User: The target is an HxlR-type helix-turn-helix protein from Actinomycetes, and the binder is a nanobody.

Target sequence: MDRTGRAHRPEPGEGTSGAPQPRDDLNCQARSVMDRVGDKWSLAVVNQLSAGPRRFTEVRRMLPGINQRMLTSTLRALERDGLVSRTIHAQIPPRVDYELTALGRTLLDTVSSLFDWAASNAADIDEARRRYDARDRP

Starting nanobody: EVQLVESGGGLVQTGDSLRLSCAASGSDGVFLIMAWFRQAPGKQRELVARVLLSGSTKYADFAKVRFTISRDTAKQTVYLQMSSLRPEDTAVYYCAVQNILNSYWGQGTQVTVSS

Co-folded model of the target and the binder:
Amino acid sequence: MDRTGRAHRPEPGEGTSGAPQPRDDLNCQARSVMDRVGDKWSLAVVNQLSAGPRRFTEVRRMLPGINQRMLTSTLRALERDGLVSRTIHAQIPPRVDYELTALGRTLLDTVSSLFDWAASNAADIDEARRRYDARDRP
Amino acid sequence: EVQLVESGGGLVQTGDSLRLSCAASGSDGVFLIMAWFRQAPGKQRELVARVLLSGSTKYADFAKVRFTISRDTAKQTVYLQMSSLRPEDTAVYYCAVQNILNSYWGQGTQVTVSS
């Protein structure tokens, strides 16, 4: 219901209240995955974990330039999307391992094809860039 | 730190076969692309073949029939099986690998094919 008393249109809360529409859920899930593909830190973390379980500090050491806040948020997002699993081992002190899930491995396969496309077209892209740059004027 | 060690090159005769190997060591995860390039004296470096994490392969035209690329992801190793070698295949062969952040090159292994 429109709070201003105007013609009936679903308010954002009304259209999203309780039960999400199937199409909206699919769009949200697809966008979330595309955000991971577009984020180099997410893909770099996934790649590091493909070699086996690692602790937070091990992943951070292997990714120069990532800070603790960024790695924390990246791992949480990956876990929320089901791409990474987190395991707490009962020992003293507690050991926390992160590892790539089967779903996460399928993401790496898809990314490999994208990198191959980029590599296969690199010469054409470089040539296009050179031609563009050569046409610049003062 | 990623290090690539090529092996399997050498001097052979026309018609012989060779199997090149390239093992990657270091702290990186899996490689999305593993590839072989070659460079003959006085020529530009050229792709021979590449293999993706999925196993998909691509070959240069000269290599399609006579060469086979494969990888062992668990060992982080890429292979090039070369058959029916000809003097034109004489070159330094380089392995190259790419992960999300970087690409890396080996130092190369010499293949010399005599008549």

Where do they meet?

Reply: The site is mostly helical, spanning target K40 to A51 and L108 to S120, with loop residues R54 and L63 alongside. All structures and binding outcomes here are computed estimates, and none has been measured. Numbering runs sequentially along each chain, without an antibody scheme.

Binder L32 and I33 in CDR1, with Q98 and I100 in CDR3, gather around target F115. In CDR2, binder R50 forms a salt bridge with target D116. Each round mutates the parent, meaning the best nanobody so far.

User: Is S27I with L32F a gain-of-affinity pair?

Reply: No, predicted affinity falls, and the parent stays. In CDR1, binder S27 only grazes target Q48, R54 and M62, while binder L32 rests against target S112 and F115. The mutant cannot be placed reliably, so its contacts are unknown. A phenyl ring may crowd leucine's space, but this round cannot separate the two mutations.

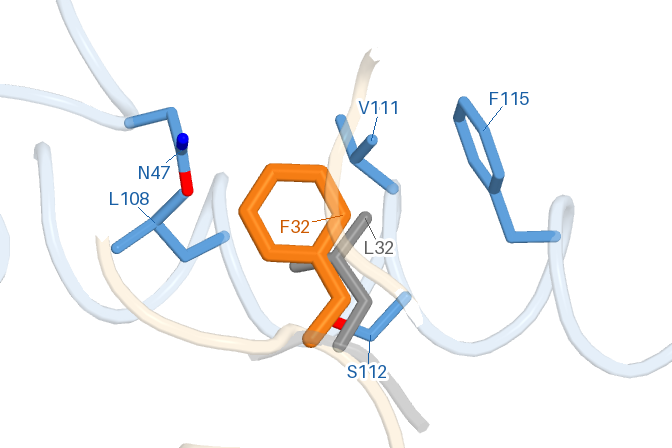
Binder L32F near target L108, S112 and F115, with the old side chain gray, the new one orange and target residues blue. Throughout, dashed lines are the polar contacts of just the one model drawn; the description keeps to bonds found in a majority of the models.

User: Does L52G make this a weaker binder?

Reply: Not weaker, just about equivalent in the prediction, so the parent keeps L52. This CDR2 leucine lies against target S112 and D116, which glycine hardly reaches. Binder R50 gains contact with target A119 and a hydrogen bond to target S120, while binder K58 loses its bond to that serine and binder V30 loses its packing against target S50. These shifts may cancel out.

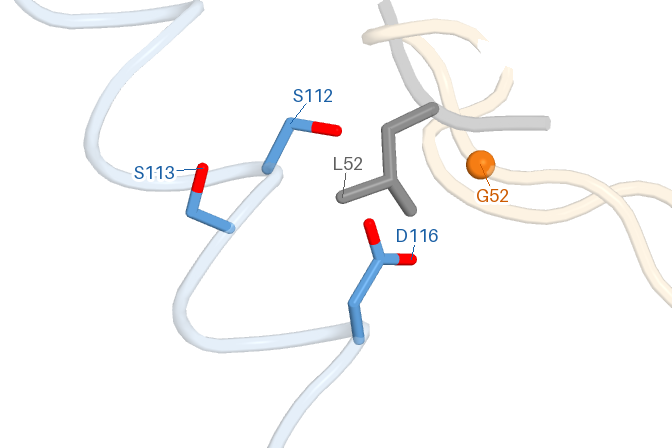
Binder L52G with target S112, S113 and D116.

User: Would you expect S27M to bind less well than the parent?

Reply: Yes, weaker binding is expected, and serine stays. Binder S27 sits at the fringe of the interface, and the methionine variant has no dependable placement, so the contacts don't explain the loss.

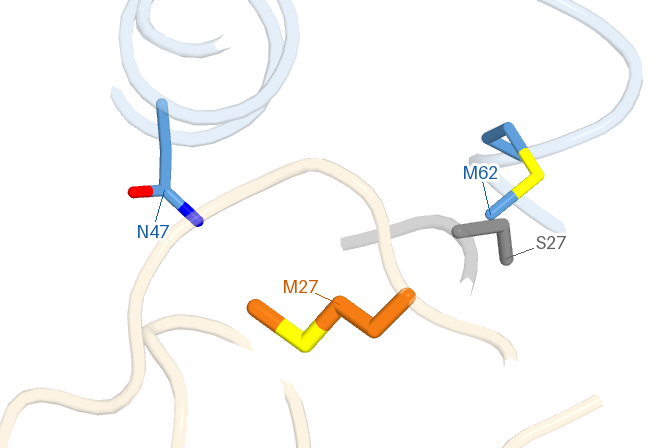
Binder S27M with target N47 and M62.

User: Does I33V retain less affinity than the parent?

Reply: Yes, it is predicted to retain less and is dropped. Binder I33 in CDR1 leans on target F115. Valine is one carbon shorter and may not reach the ring as well, though there is no trustworthy mutant structure to confirm that.

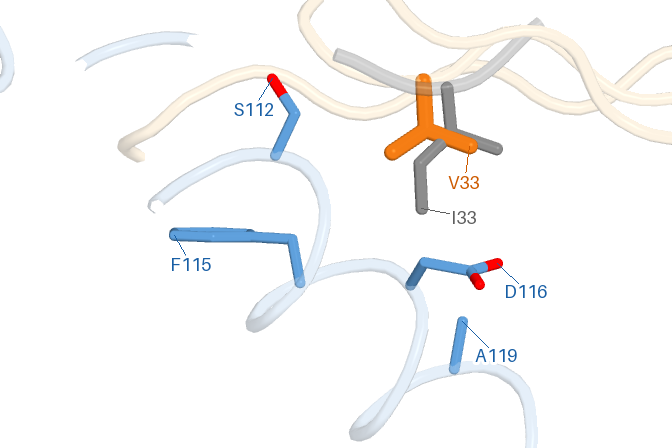
Binder I33V with target S112, F115, D116 and A119.

User: What does G29H do to the interaction?

Reply: It tightens the modelled interaction and joins the parent. This CDR1 glycine only brushes target N47, Q48, S50 and A51, whereas histidine settles against target M62. Binder V30 also gains packing with target A51, binder L32 reaches target L108, and the backbone of binder I100 hydrogen-bonds to target N47. The ring probably adds useful surface, and replacing a flexible glycine may steady the loop.

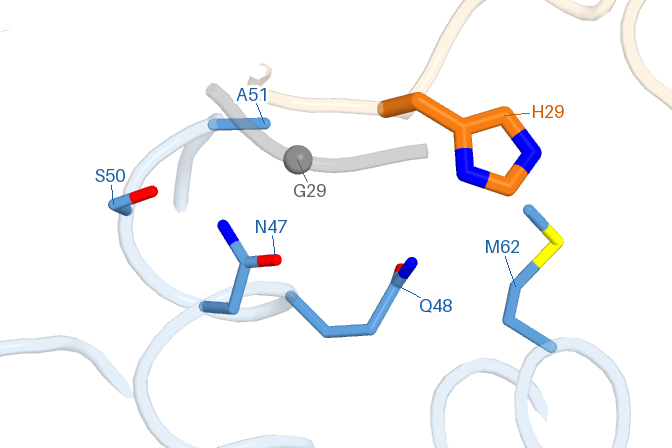
Binder G29H with target N47, Q48, A51 and M62.

User: Do Q98R and I100V together bring a gain in affinity?

Reply: Yes, predicted affinity improves, and both CDR3 mutations carry forward. Arginine lies against target F115, as glutamine does. Valine keeps isoleucine's packing with target L43, A44 and N47 and the backbone hydrogen bond to N47, but gives up F115. These contacts don't account for the gain, and neither mutation can be credited alone.

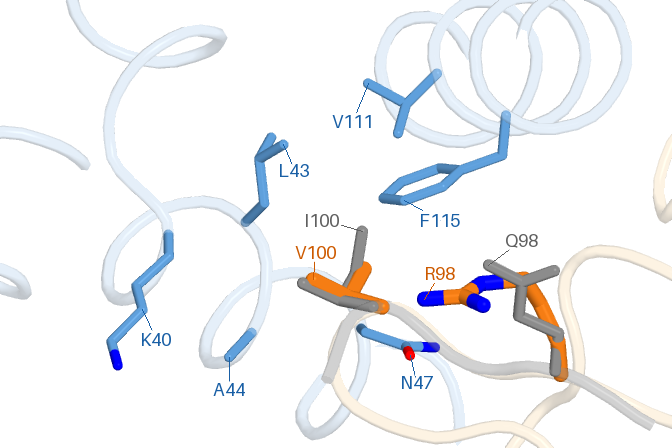
Binder Q98R and I100V with target L43, A44, N47 and F115.

User: I wonder whether V30A makes the binder weaker.

Reply: It is computed to be about equivalent, so the parent keeps valine. Binder V30 in CDR1 touches target S50 and A51, and its backbone hydrogen-bonds to target N47. Alanine loses the packing but keeps that bond and adds a backbone bond to target S50, while binder H29 gains contact with target N47. It looks like an even trade.

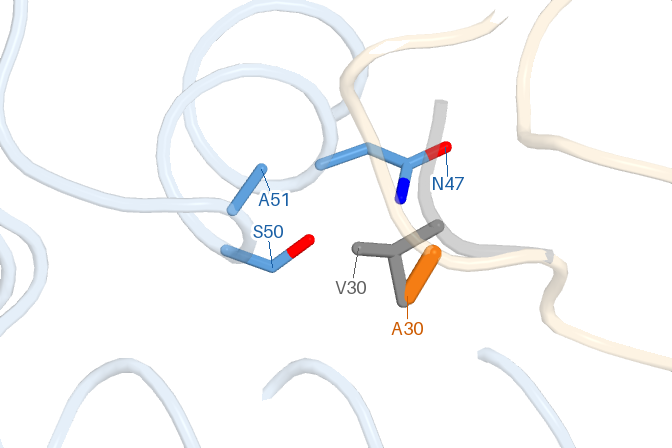
Binder V30A with target N47, S50 and A51.

User: Should I anticipate poorer binding from D28T?

Reply: No, comparable binding is anticipated, and the parent is unchanged. Binder D28 in CDR1 forms a salt bridge with target R54. Neutral threonine loses it and merely skims target A51 and M62. The bridge seems to add little, perhaps because water competes for both charges.

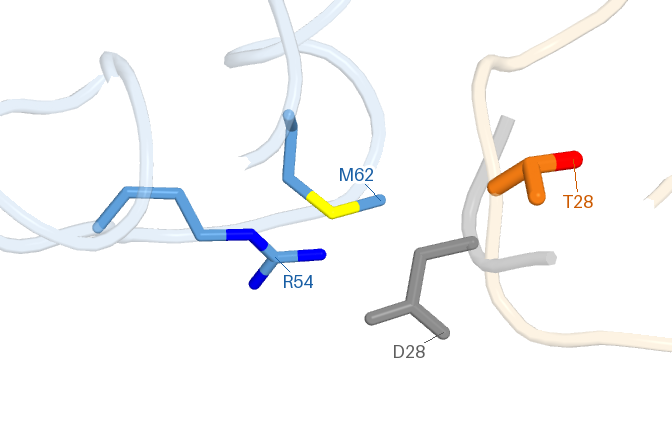
Binder D28T with target R54 and M62.

User: Does the L52I variant hold less affinity?

Reply: No, its predicted affinity is about the same, and leucine stays. In this parent, binder L52 contacts target S113 and D116, while isoleucine keeps only D116. Together with the glycine result, this suggests that side-chain shape matters little here.

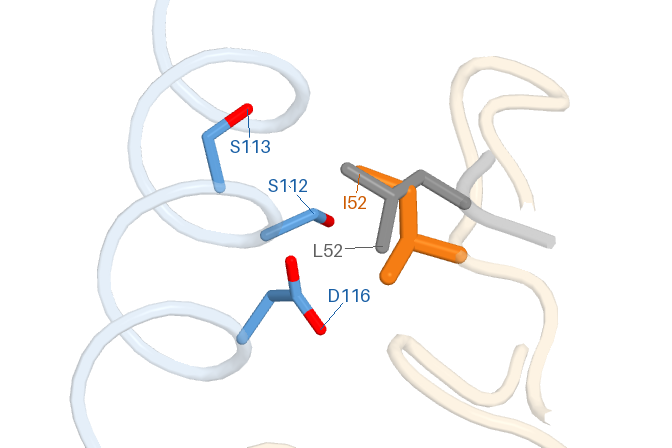
Binder L52I with target S112, S113 and D116.

User: Tell me what L32M does to the interaction.

Reply: It greatly loosens the predicted interaction and is discarded. Binder L32 nestles among target L108, S112 and F115. Methionine keeps the latter two but exchanges L108 for target V111. Both side chains are hydrophobic, so shape is the likelier issue: branched leucine may fill this spot better than a longer, more flexible chain.

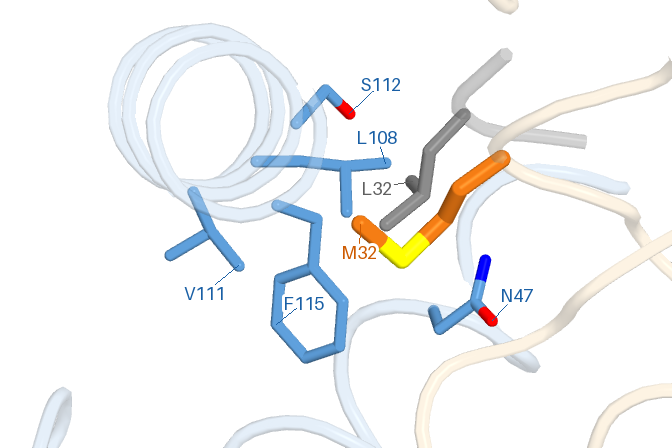
Binder L32M with target L108, V111, S112 and F115.

User: Does combining L52I with L53K raise affinity?

Reply: No, computed affinity drops sharply, and neither is kept. In CDR2, binder L52 meets target S113 and D116, and binder L53 covers target L108. The mutant's arrangement is too uncertain to read. Since L52I alone is neutral in the same parent, suspicion falls on L53K or the combination, plausibly because a charge replaces a leucine-to-leucine contact.

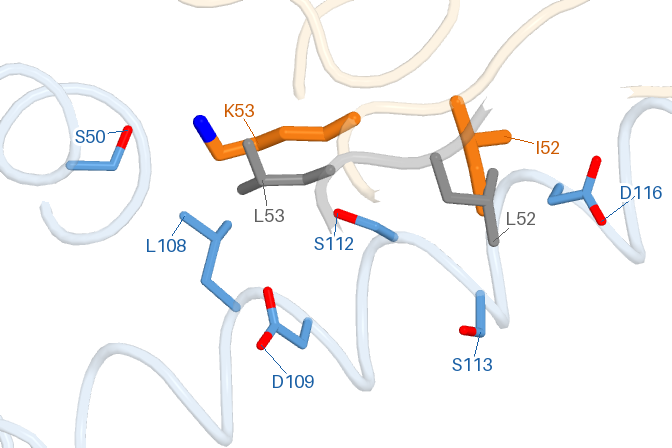
Binder L52I and L53K with target L108, D109, S113 and D116.

User: Can you tell me if N99D makes a weaker binder?

Reply: It is predicted to be stronger, in fact, and becomes the parent. Binder N99 in CDR3 scarcely meets target N47, and aspartate makes only glancing contact with target N47 and F115. Elsewhere, binder H29 gains packing with target N47, and the backbones of binder V30 and L32 gain hydrogen bonds to target S50 and S112, respectively. Those two binder residues also lose their respective packing with target A51 and L108. The benefit may be indirect, through the seating of CDR1.

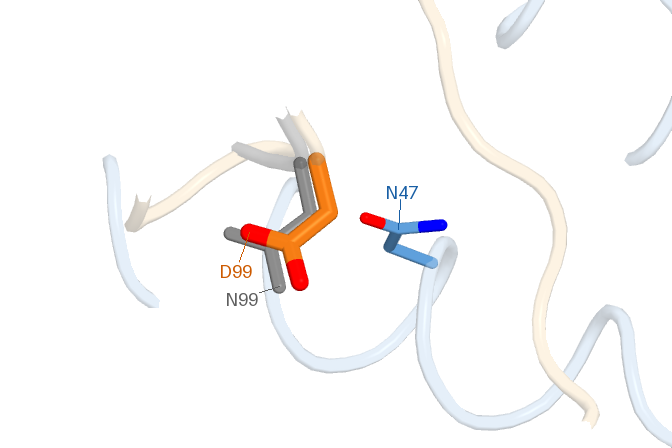
Binder N99D with target N47.

User: On this parent, would you expect V30A to bind less well?

Reply: No, better binding is expected, and alanine is adopted. Binder V30 now has backbone hydrogen bonds to target N47 and S50. Alanine preserves them and sheds the packing against that serine, which doesn't itself explain a gain. The same mutation is neutral before N99D, so its value appears to depend on that background.

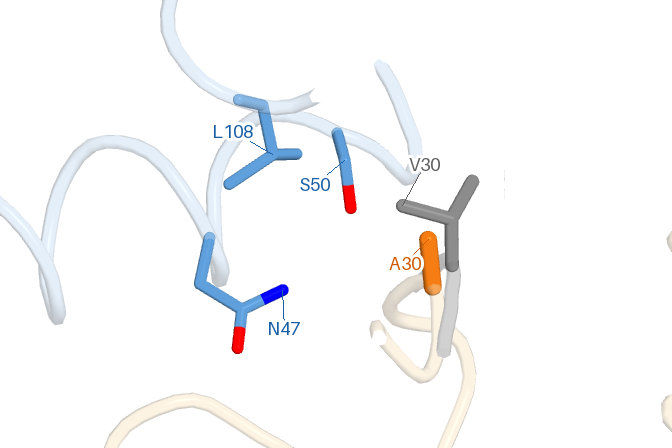
Binder V30A with target N47, S50 and L108.

User: Does K58P retain less affinity than the parent?

Reply: Yes, it retains less in the prediction, so lysine stays. In this parent, binder K58 in CDR2 forms a salt bridge with target D116, which proline hardly contacts. Binder R50 also stops packing against that aspartate, though it gains a hydrogen bond to target S120. Losing the positive charge is a plausible cause, as is proline's constraint on the backbone.

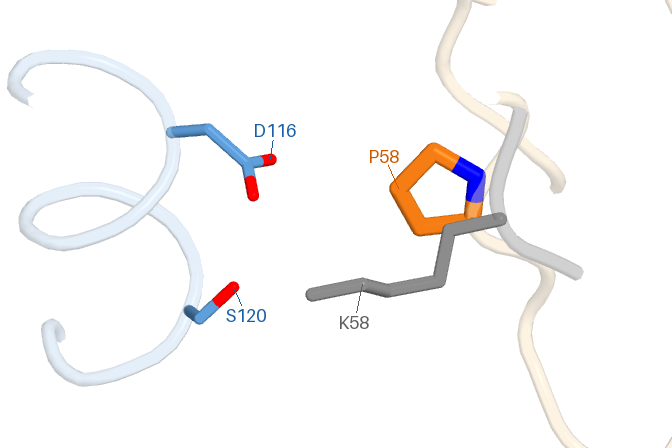
Binder K58P with target D116 and S120.

User: How does V100R affect the interaction?

Reply: It loosens the modelled interaction severely, and valine remains. Binder V100 fits against target L43, A44 and N47, with its backbone bonded to N47. No reliable arrangement emerges for arginine. A long, charged side chain probably suits this largely nonpolar patch poorly, whereas both valine and isoleucine are accommodated.

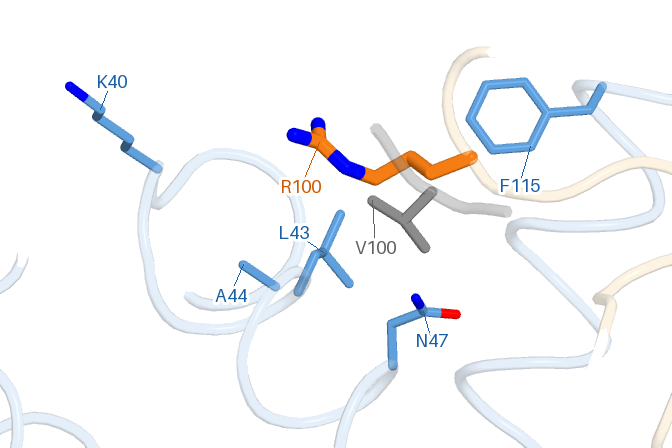
Binder V100R with target K40, L43, A44, N47 and F115.

User: Which design comes out best overall?

Reply: The nanobody carrying G29H, V30A, Q98R, N99D and I100V. It is predicted to bind far better than the starting design, and its interface is modelled with confidence.

Final sequence: EVQLVESGGGLVQTGDSLRLSCAASGSDHAFLIMAWFRQAPGKQRELVARVLLSGSTKYADFAKVRFTISRDTAKQTVYLQMSSLRPEDTAVYYCAVRDVLNSYWGQGTQVTVSS

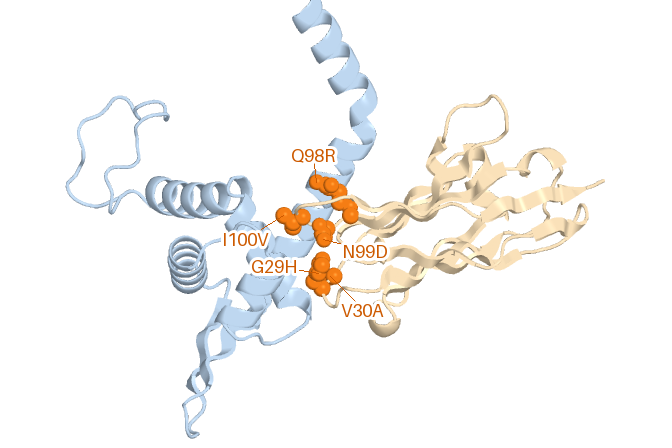
The whole final complex, with the target pale blue, the binder pale orange and the side chains that differ from the start as orange spheres.

User: What does this target want from a binder?

Reply: The predictions favor branched hydrophobic side chains on its nonpolar patches: binder L32 and I33 at target F115, binder L32 and L53 at target L108, and binder V100 and L101 around target A44. Binder R98 also flanks target F115, though its benefit is seen only together with V100.

Near target N47 to S50, they favor histidine at binder position 29, which ends up hydrogen-bonded to target Q48. Aspartate is preferred at binder position 99 and, with it present, a small alanine at position 30, bonding through its backbone. Positive binder R50 and K58 pair with target D116, while binder positions 28 and 52 tolerate the single mutations tried.

The predictions argue most strongly against L32M, V100R and the L52I with L53K pair. They also disfavor I33V, K58P, S27M and S27I with L32F. Around target F115, even swapping one hydrophobic side chain for another costs predicted affinity, so the favored approach is to preserve that fit and seek gains in the neighboring loop positions.